Antibody substitutions against a DUF4939 domain protein

The target is a DUF4939 domain-containing protein from Heterobasidion irregulare.

Target (its residues carry no prefix): MSGQASTFTDTPPTTVQSGRGKVKLPDNYTGDHIESQKFMLQCLLLFTAESDRYKTDQDKISLVLSCMRYGTAGAWVENFLLKSVGVDPPTDLGTWMNFLAKFRLQFRETGKTNKA

Starting antibody Fv (H: for heavy, L: for light, each numbered sequentially): VH: EVQLQQSGAELVRAGSSVKMSCKASGYTFTDSVINWVKQRPGQGLEWIGYIFSGGDETKYNEKFKGKTTLTVDKSSSTAYMQLRSLTSEDSAVYFCAREVFSLLGSALEYWGQGTTLTVSS VL: DISMTQGTSSLSARLGDRVTISCRASQDISNELNWYQQKPDGTVSLLIYYASNLASGVPSRFSGSGSGTDYSLTISTLEQEDIATYFCQQDYSAVLTFGGGTKLEIK

Co-folded model of the target and the binder:
């Protein structure tokens, strides 16, 4: 389990080639934890259906970031990308597993629904 | 294979501080989130906090803010927990555990063996 | 904080019995619920993640179920090595919380 794919990544993607252009891009994610599971499932569907376009960790991370334009998510993405400016190489977004941890940690706690 | 090896048992005086370690092997340390969990004798599990070694980010249970400090040494793949101003309430077994993330949630998949702390008056 | 309640703190059963341990969250946690086993020697291991998925190496006699606020861990056929304390834990919130534990004994 450690560092392995989620339960949704065990589908056999190599037997599916069609469906390109039929799978909608994920809805824009604004930062609400309740919606994060739906958003990530939409990302998984796209990665599976268009595996030839989303081969590398950079491809997957870039797709996810491009769908986070507004709200808390948009602010987080802006800060995330500004930290890569002036870094050599400036387009290295890291590994998918590291990104997934950052994403889950950032958007797991809304604070507003879990008042102690 | 993933392993978390914790430092040995500690016997310390009340009022002092202690620093215990959790050495990781078998995975990329910079991609890990190490949680710490307290268990008093005969009682349940209580979450202390985590440290994300990849980003040096920490989060603490409010109960343990001011009591604890979590750090990492990336070169040795070791996480540390320091407890200060020790009292008898701090006598417990302390676990480190690696959190593993999936698309929909997370779990504490790998656990250290625990470090027993006994605080004497 | 999200509180986790295990209604039974101690439970006795015979070898071969079907055992069910319950866990209730103070709010809907969208199946972000895990189960851990703590053996008498203190060793803790993951059994179930995301409410119903069996962790690697865990015997198939263990299963998890539930949704929303109500979750259960089931041991279909109790074995001697299942003497342990069982904890539920939610990961819905960044403040992780555990149930109080259910100690399982064989009578």
């Amino acid at each position: 389990m450690s560092g392995q794919a989620s339960t949704f990544t065990d589908t056999p993607p190599t037997t599916v080639q069609s469906g390109r252009g039929k799978v909608k891009l994920p809805d824009n994610y604004t930062g609400d934890h309740i919606e994060s599971q739906k958003f990530m499932l939409q990302c998984l569907l796209l990665f599976t259906a268009e595996s030839d376009r989303y081969k590398t960790d950079q491809d997957k991370i870039s797709l996810v970031l491009s769908c986070m334009r507004y709200g808390t998510a948009g602010a987080w993405v802006e800060n995330f990308l500004l930290k890569s400016v002036g870094v050599d190489p400036p387009t290295d977004l890291g590994t998918w597993m590291n990104f997934l941890a950052k994403f889950r940690l950032q958007f797991r706690e809304t604070g507003k629904t879990n008042k102690a | 294979e993933v392993q978390l090896q914790q430092s040995g048992a500690e016997l310390v005086r009340a009022g002092s501080s202690v620093k215990m370690s959790c050495k990781a092997s078998g995975y990329t340390f910079t991609d890990s989130v190490i949680n710490w969990v307290k268990q008093r004798p005969g009682q349940g599990l209580e979450w202390i906090g985590y440290i994300f070694s990849g980003g040096d980010e920490t989060k603490y249970n409010e109960k343990f803010k001011g009591k604890t400090t979590l750090t990492v040494d990336k070169s040795s793949s070791t996480a540390y927990m320091q407890l200060r101003s020790l009292t008898s309430e701090d006598s417990a077994v302390y676990f480190c555990a690696r959190e593993v993330f999936s698309l929909l949630g997370s779990a504490l998949e790998y656990w250290g063996q625990g470090t027993t702390l006994t605080v004497s008056s | 904080d999200i509180s986790m309640t295990q209604g039974t703190s101690s439970l006795s059963a015979r070898l071969g019995d079907r055992v069910t341990i319950s866990c209730r969250a103070s709010q809907d946690i969208s199946n972000e619920l895990n189960w851990y086993q703590q053996k008498p020697d203190g060793t803790v291991s993951l059994l179930i993640y995301y409410a119903s998925n069996l962790a690697s190496g865990v015997p198939s006699r263990f299963s998890g179920s539930g949704s929303g606020t109500d979750y259960s861990l089931t041991i279909s056929t109790l074995e001697q090595e299942d003497i342990a304390t069982y904890f539920c834990q939610q990961d819905y919130s960044a403040v992780l919380t555990f149930g109080g534990g259910t100690k399982l004994e064989i009578k």

All structures and binding effects here are predicted by computer, not measured in a laboratory.

1. What does H:L104D/H:E109L/L:E32Y do to the starting design? H:Leu104 rests against Gln37 and Leu41, its backbone hydrogen-bonding to Gln37 and Arg104. L:Glu32 bonds to His33 and Gln37 and forms a salt bridge with Arg104, while H:Glu109 has no stable contact. Result: Predicted affinity decreases sharply, and the antibody cannot be placed reliably. Putting a charge beside Leu41 and removing a partner of Arg104 could both be costly.

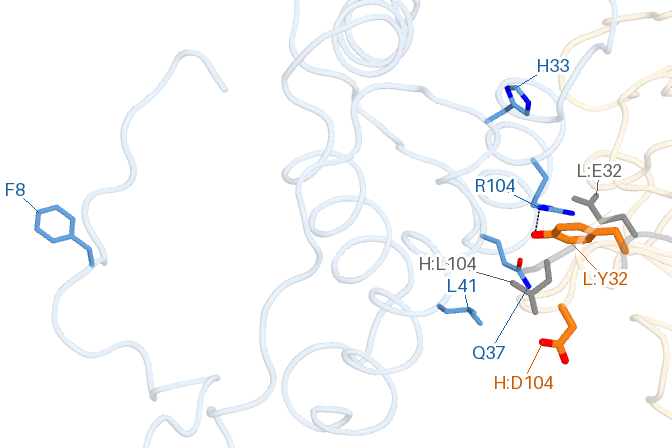
L:E32Y and H:L104D near His33, Gln37, Leu41 and Arg104, with old side chains gray, new ones orange and target residues blue. These views use one predicted model apiece and draw its polar contacts as dashes; the text follows the consensus of the predictions, so the two can differ.

2. How does H:F101L/H:A107G/L:N53D fare? H:Phe101 lies against Ala101, Arg104 and Leu105; the other two residues have no lasting contact. Result: It underperforms badly in silico, with no trustworthy binding pose. Leucine may cover this helix face less well than a broad ring, and glycine may loosen the loop. The starting antibody remains the working design.

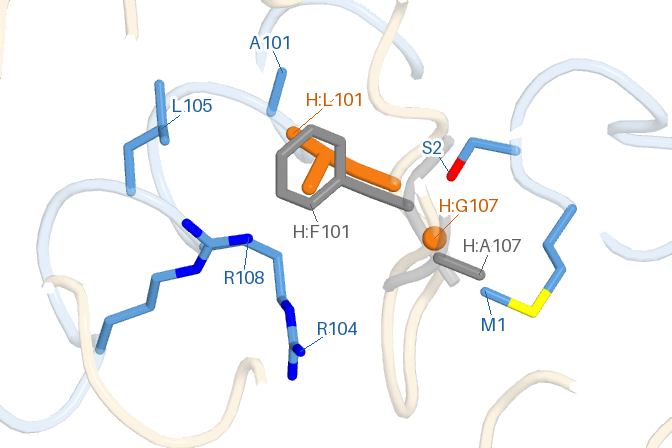
H:F101L and H:A107G with Ala101, Arg104, Leu105 and Arg108.

3. What follows from H:S102L/H:L104F, which enlarges two CDR-H3 residues? H:Ser102 grazes Leu100 and Arg104, and H:Leu104 packs against Gln37 and Leu41. Result: Computed binding goes far down. In a shifted pose, H:Leu102 bonds to Arg104 through its backbone, but H:Phe104 keeps only its Gln37 packing. H:Leu103 leaves Met40, and the L:Glu32 salt bridge breaks. The added bulk probably keeps the loop from seating.

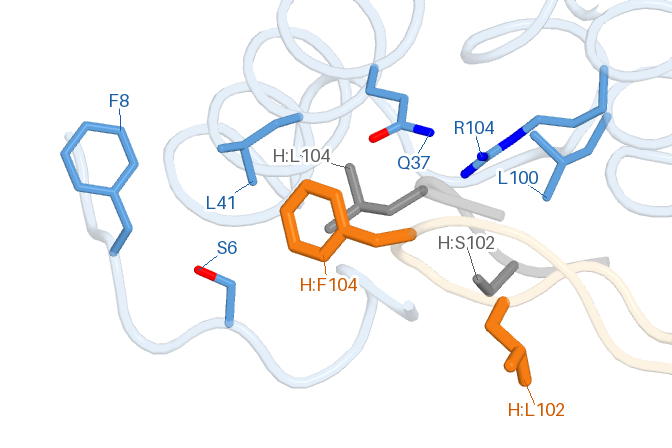
H:L104F and H:S102L with Gln37, Leu41, Leu100 and Arg104.

4. What is the effect of L:Y49L/L:Y92R/L:A94D? L:Tyr92 leans on His33, L:Ala94 brushes Arg108 and Glu109, and L:Tyr49 has no steady partner. Result: Predicted affinity increases, making this the working design. L:Arg92 bonds to Gln37 and pairs with Glu109. L:Asp94 packs against Thr110 and hydrogen-bonds to the backbones of Glu109 and Gly111, while L:Leu49 stays unengaged. As the pose moves, H:Leu103 reaches Cys43 and Phe47, though H:Leu104 leaves Gln37 and Leu41. The two charged residues seem well suited to this polar target loop.

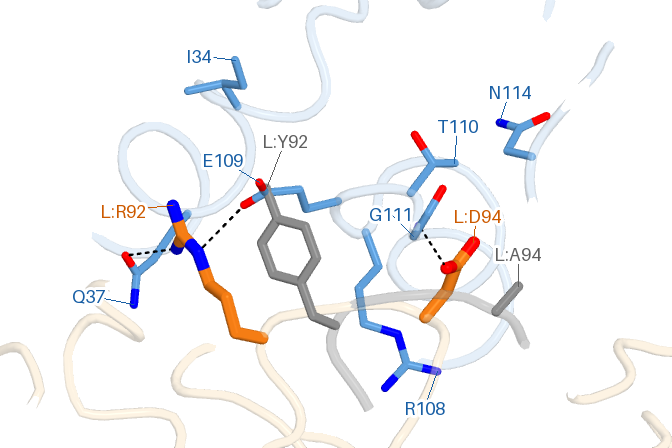
L:Y92R and L:A94D with Gln37, Glu109, Thr110 and Gly111.

5. How does H:V33I/L:D91E/L:R92I compare? H:Val33 only skims Ala101 and Leu105, L:Asp91 forms a salt bridge with Arg104, and L:Arg92 holds Gln37 and Glu109. Result: The design underperforms in silico. The pose shifts, with H:Ile33 packing against Leu105 and L:Glu91 retaining the salt bridge, but L:Ile92 hardly reaches the target. Losing arginine's charge and reach is the likeliest cost.

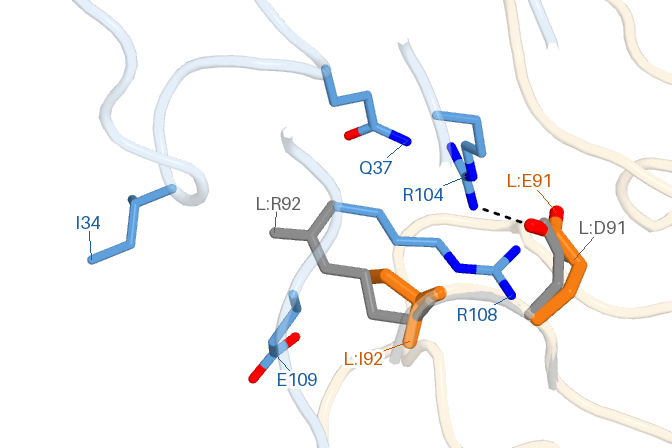
L:R92I and L:D91E with Gln37, Arg104 and Glu109.

6. What happens with H:L103M/L:L49Y? H:Leu103 sits among Met40, Cys43, Leu44, Phe47, Trp96 and Leu100, and L:Leu49, with no firm contact, reverts to tyrosine. Result: Computed binding goes up, and both substitutions enter the working design. H:Met103 keeps all those neighbors and adds packing and a backbone bond with Asp10. L:Tyr49 meets Phe8 and bonds to the Thr9 backbone. H:Leu104 regains Gln37 and Leu41, although L:Arg92 releases Gln37. Flexible methionine may fit the hydrophobic pocket better, but the tyrosine could matter as much.

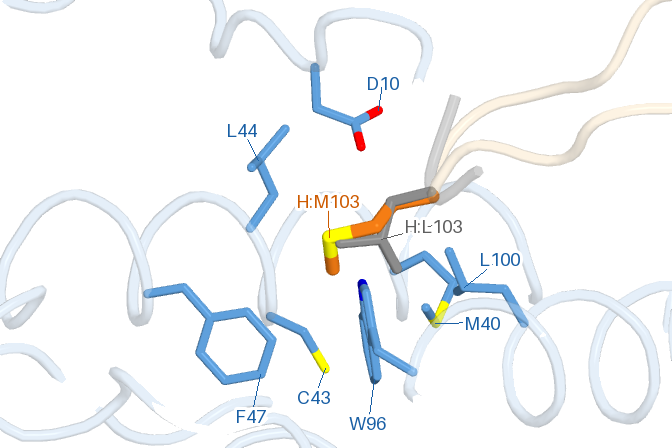
H:L103M with Asp10, Met40, Cys43, Leu44, Phe47, Trp96 and Leu100.

7. Where does H:R98K/L:R92F lead? H:Arg98 lightly touches Ala5, and L:Arg92 pairs with Glu109. Result: Predicted affinity decreases. H:Lys98 has no stable contact, and L:Phe92 merely grazes His33, Ile34 and Arg108. L:Asp91 loses its salt bridge, and L:Ser93 and L:Val95 leave Gly111, suggesting that L:Arg92 helps hold CDR-L3 in place.

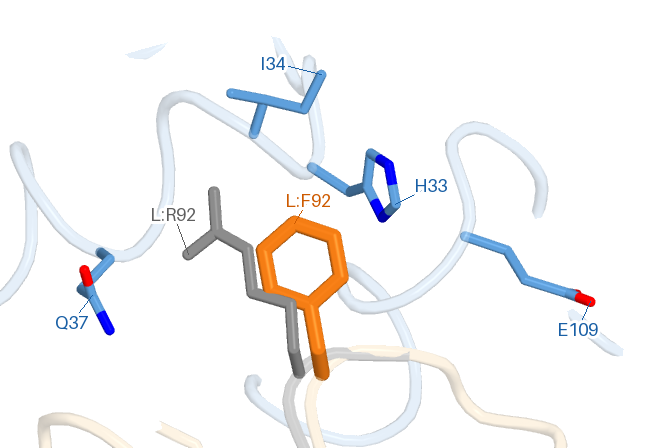
L:R92F with His33, Ile34, Gln37 and Glu109.

8. What should be expected of H:D31N/H:F101H? H:Asp31 hydrogen-bonds to Thr95 and Asn98, and H:Phe101 covers Leu100, Ala101, Arg104 and Leu105. Result: Computed binding goes down steeply. H:Asn31 still touches Asn98 but makes neither hydrogen bond, and H:His101 loses both leucines. A smaller, polar ring is probably a poor match for this largely nonpolar patch, and the lost bonds may add to the cost.

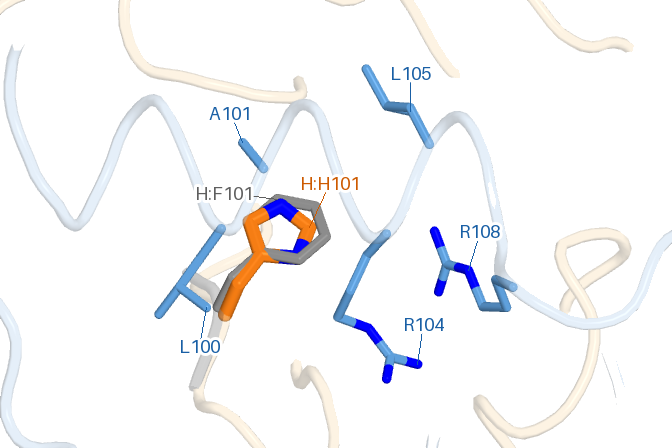
H:F101H with Leu100, Ala101, Arg104 and Leu105.

9. What about the same histidine in H:F101H/H:G105R? H:Phe101 spans the patch from Leu100 to Leu105, and H:Gly105 just brushes Arg104. Result: This design underperforms by a wide margin in silico. H:His101 bonds to the backbones of Met97 and Ala101 but again misses Leu105. H:Arg105 bonds to the Thr9 backbone and pairs with Asp10, while H:Leu104 loses its bond to Gln37. The new polar contacts apparently cannot make up for the phenyl ring.

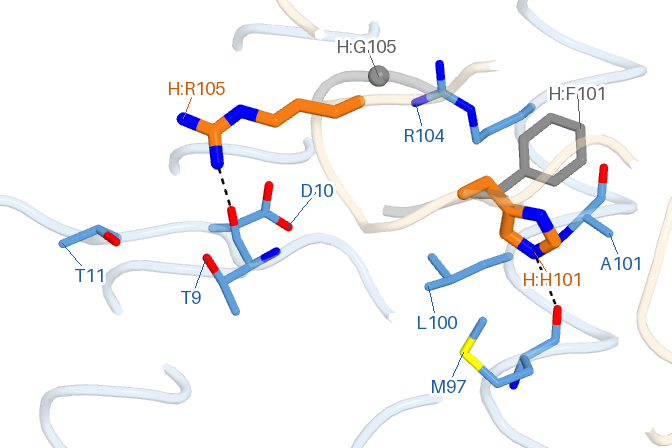
H:F101H and H:G105R with Thr9, Asp10, Met97, Ala101 and Arg104.

10. What does H:G105S/H:E109D/L:N53R change? H:Glu109 bonds to Ser6 and lies against Phe8, while H:Gly105 and L:Asn53 only skim Arg104 and Thr9, respectively. Result: It outperforms the working design in silico and replaces it. H:Ser105 still only skims Arg104, and neither H:Asp109 nor L:Arg53 has a steady partner. Elsewhere, H:Leu104 gains packing with Gln37, and H:Asp31 trades its Asn98 bond for contact with Met97. The contacts do not clearly explain the gain.

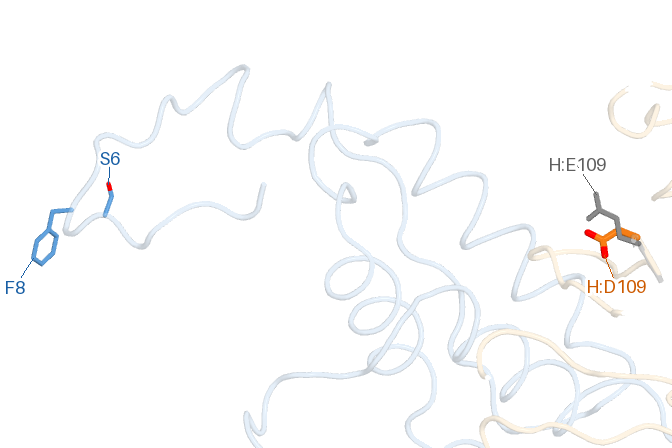
H:E109D with Ser6 and Phe8.

11. How does L:R92F/L:S93G perform? L:Arg92 now bonds to the Ile34 backbone as well as pairing with Glu109, and L:Ser93 bonds to the Gly111 backbone. Result: Computed binding goes down. L:Phe92 keeps only packing with Glu109, L:Gly93 makes glancing contacts, and L:Gln27 loses its bond to Glu109. Neither new residue has a polar side chain, which probably weakens the hold on this loop.

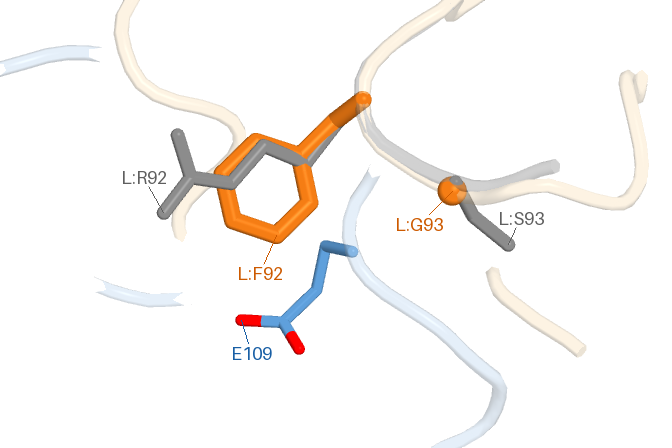
L:R92F and L:S93G beside Glu109, with the old binder laid onto the new pose.

12. What comes of H:D31E/H:E57G/H:M103I? H:Asp31 bonds to Thr95 and touches Met97, H:Glu57 grazes Leu105, and H:Met103 fills the hydrophobic pocket. Result: Predicted affinity decreases greatly. H:Glu31 touches Thr95 without bonding, H:Gly57 has no stable contact, and H:Ile103 stays in the pocket but loses Leu100. H:Thr30 also releases Asn98, although H:Asp56 gains a salt bridge with Lys102. Side-chain length and branching may matter here even when chemistry is conserved.

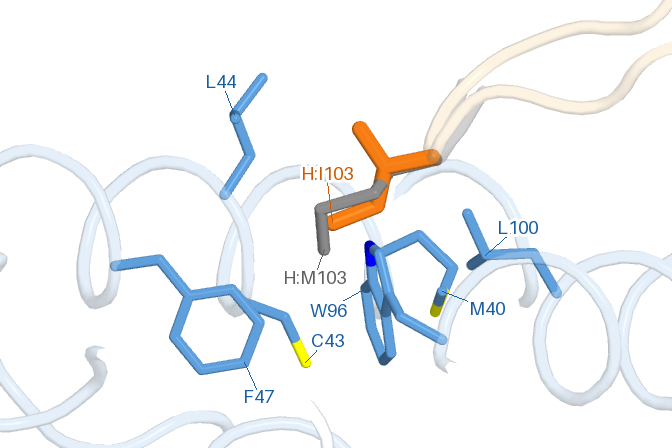
H:M103I with Met40, Cys43, Leu44, Phe47, Trp96 and Leu100.

13. What if CDR-L3 receives L:D91Y/L:R92I/L:D94N? L:Asp91 pairs with Arg104, L:Arg92 pairs with Glu109, and L:Asp94 lies along Arg108 to Gly111. Result: The design underperforms in silico. L:Tyr91 and L:Ile92 make backbone bonds to Arg108 and Glu109, respectively, and L:Asn94 bonds to Leu105, Arg108 and Glu109 but leaves Thr110 and Gly111. These hydrogen bonds seem not to repay the two lost salt bridges.

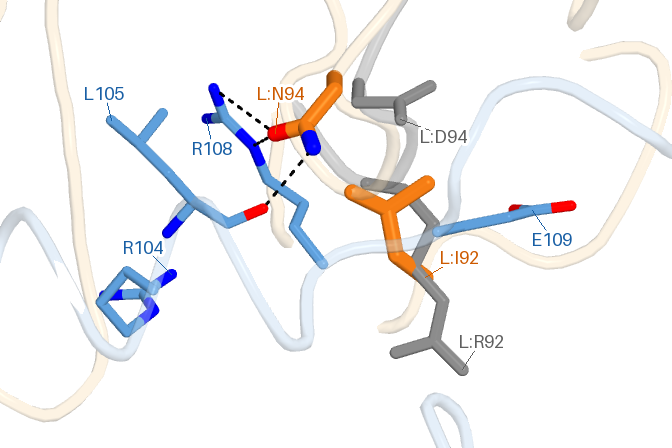
L:D94N and L:R92I with Leu105, Arg108 and Glu109, the old binder laid onto the new pose.

14. How does H:D31A/L:E32H affect the complex? H:Asp31 contacts Thr95 and Met97, while L:Glu32 bonds to Gln37 and pairs with Arg104. Result: There is a large decrease in predicted affinity, and no dependable pose emerges. Both acids may act as anchors, since alanine has no side-chain hydrogen bond to offer and histidine has no negative charge for Arg104.

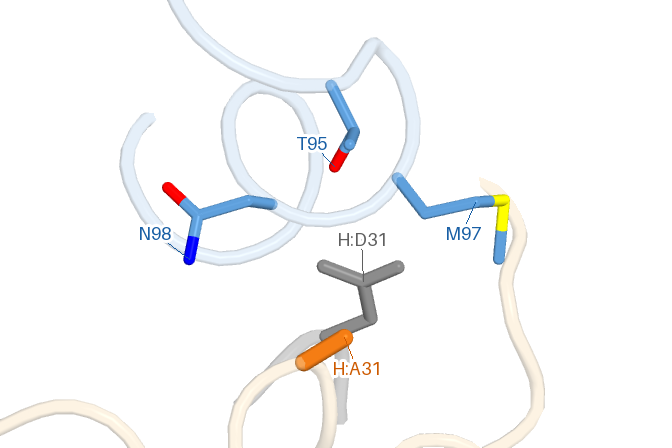
H:D31A with Thr95, Met97 and Asn98, the variant laid onto the earlier design's pose.

15. What does H:M103I/H:L104S/L:R92Y bring? H:Met103 occupies the pocket, H:Leu104 covers Gln37, Met40, Leu41 and Leu44, and L:Arg92 holds Ile34 and Glu109. Result: Computed binding goes down a long way. In an altered pose, H:Ile103 loses Cys43, Phe47, Trp96 and Leu100, and H:Ser104 packs only against Gln37, though both make backbone bonds to Arg104. L:Tyr92 contacts His33 and Glu109 without a salt bridge. Reduced hydrophobic burial is probably much of the cost.

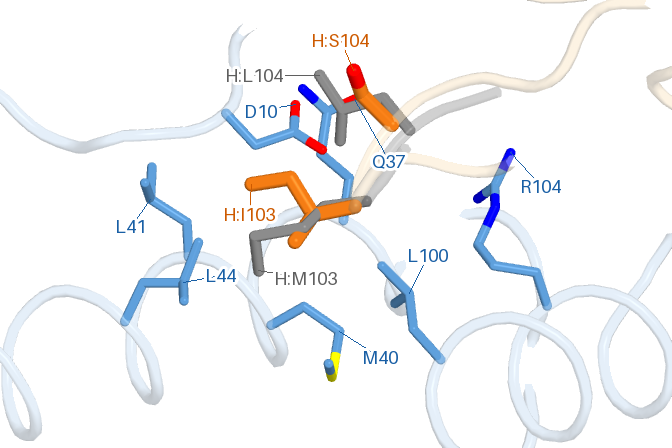
H:M103I and H:L104S with Gln37, Met40, Leu41, Leu44 and Arg104, the old binder laid onto the new pose.

16. How does H:D31E/H:Y50I/L:R92G turn out? H:Asp31 bonds to Thr95, H:Tyr50 rests on Leu105, and L:Arg92 engages Ile34 and Glu109. Result: It underperforms severely in silico. H:Ile50 keeps Leu105, but H:Phe101 loses it. H:Glu31 again makes no bond to Thr95, H:Thr30 again releases Asn98, and L:Gly92 only brushes Arg108. Several anchors appear to weaken together, outweighing a new salt bridge from H:Glu57 to Lys102.

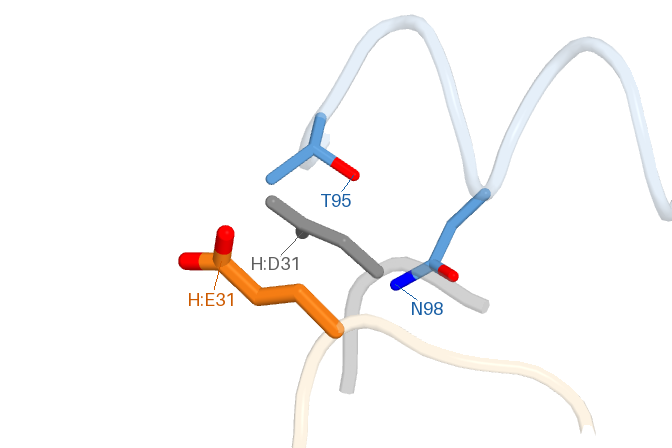
H:D31E with Thr95 and Asn98, the old binder laid onto the new pose.

17. What is the outcome of H:S106E/L:D91S/L:S93Y? H:Ser106 grazes Arg104 and Arg108, L:Asp91 pairs with Arg104, and L:Ser93 bonds to the Gly111 backbone. Result: Predicted affinity decreases sharply. H:Glu106 forms salt bridges with both arginines, but L:Ser91 loses Arg104, and L:Tyr93 exchanges the hydrogen bond for packing along Glu109 to Gly111. H:Leu104 also loses its bond to Gln37. Where an acid sits may matter more than simply having one near the arginines.

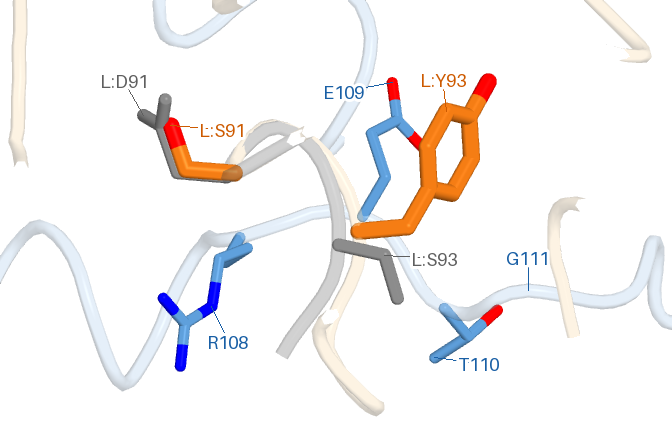
L:S93Y and L:D91S with Arg108, Glu109, Thr110 and Gly111, the old binder laid onto the new pose.

Design 10 is the best overall. It far outperforms the starting antibody in silico, has a confidently predicted interface, and carries H:L103M/H:G105S/H:E109D/L:N53R/L:Y92R/L:A94D.

Final sequence: VH: EVQLQQSGAELVRAGSSVKMSCKASGYTFTDSVINWVKQRPGQGLEWIGYIFSGGDETKYNEKFKGKTTLTVDKSSSTAYMQLRSLTSEDSAVYFCAREVFSMLSSALDYWGQGTTLTVSS VL: DISMTQGTSSLSARLGDRVTISCRASQDISNELNWYQQKPDGTVSLLIYYASRLASGVPSRFSGSGSGTDYSLTISTLEQEDIATYFCQQDRSDVLTFGGGTKLEIK

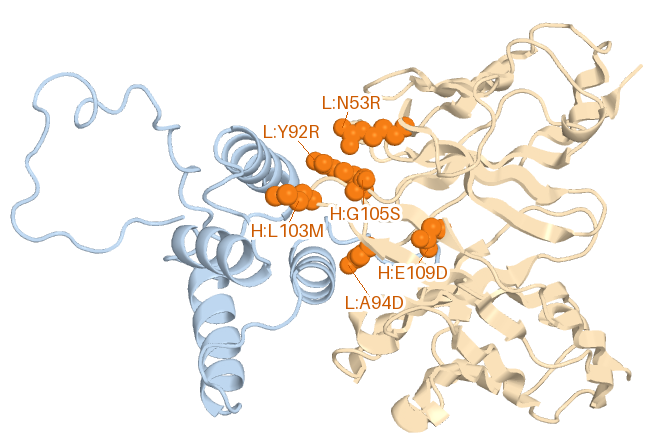
The whole final complex, with the target pale blue, the binder pale orange and side chains that differ from the start as orange spheres.

No substitution was tested alone, so the preferences of this target are inferred from combinations. On its helices, the predictions favor a hydrophobic CDR-H3. H:Met103 fills the pocket of Met40, Cys43, Leu44, Phe47, Trp96 and Leu100, with H:Leu104 beside it on Gln37 and Leu41. H:Phe101 covers Leu100 to Leu105, and the rings of H:Tyr50 and H:Phe52 also meet Leu105.

Around this core, the predictions favor well-placed charges: L:Glu32 and L:Asp91 for Arg104, H:Glu99 for Arg108, and L:Arg92 for Glu109. Short polar side chains suit the edges, with L:Ser93 and L:Asp94 bonding to the Gly111 backbone and H:Asp31 to Thr95.

The predictions disfavor a smaller or polar residue at H:101, isoleucine at H:103, a polar or bulkier residue at H:104, and an uncharged one at L:92. They also disfavor replacing H:Asp31, L:Glu32 or L:Asp91, or giving up these anchors for new salt bridges elsewhere.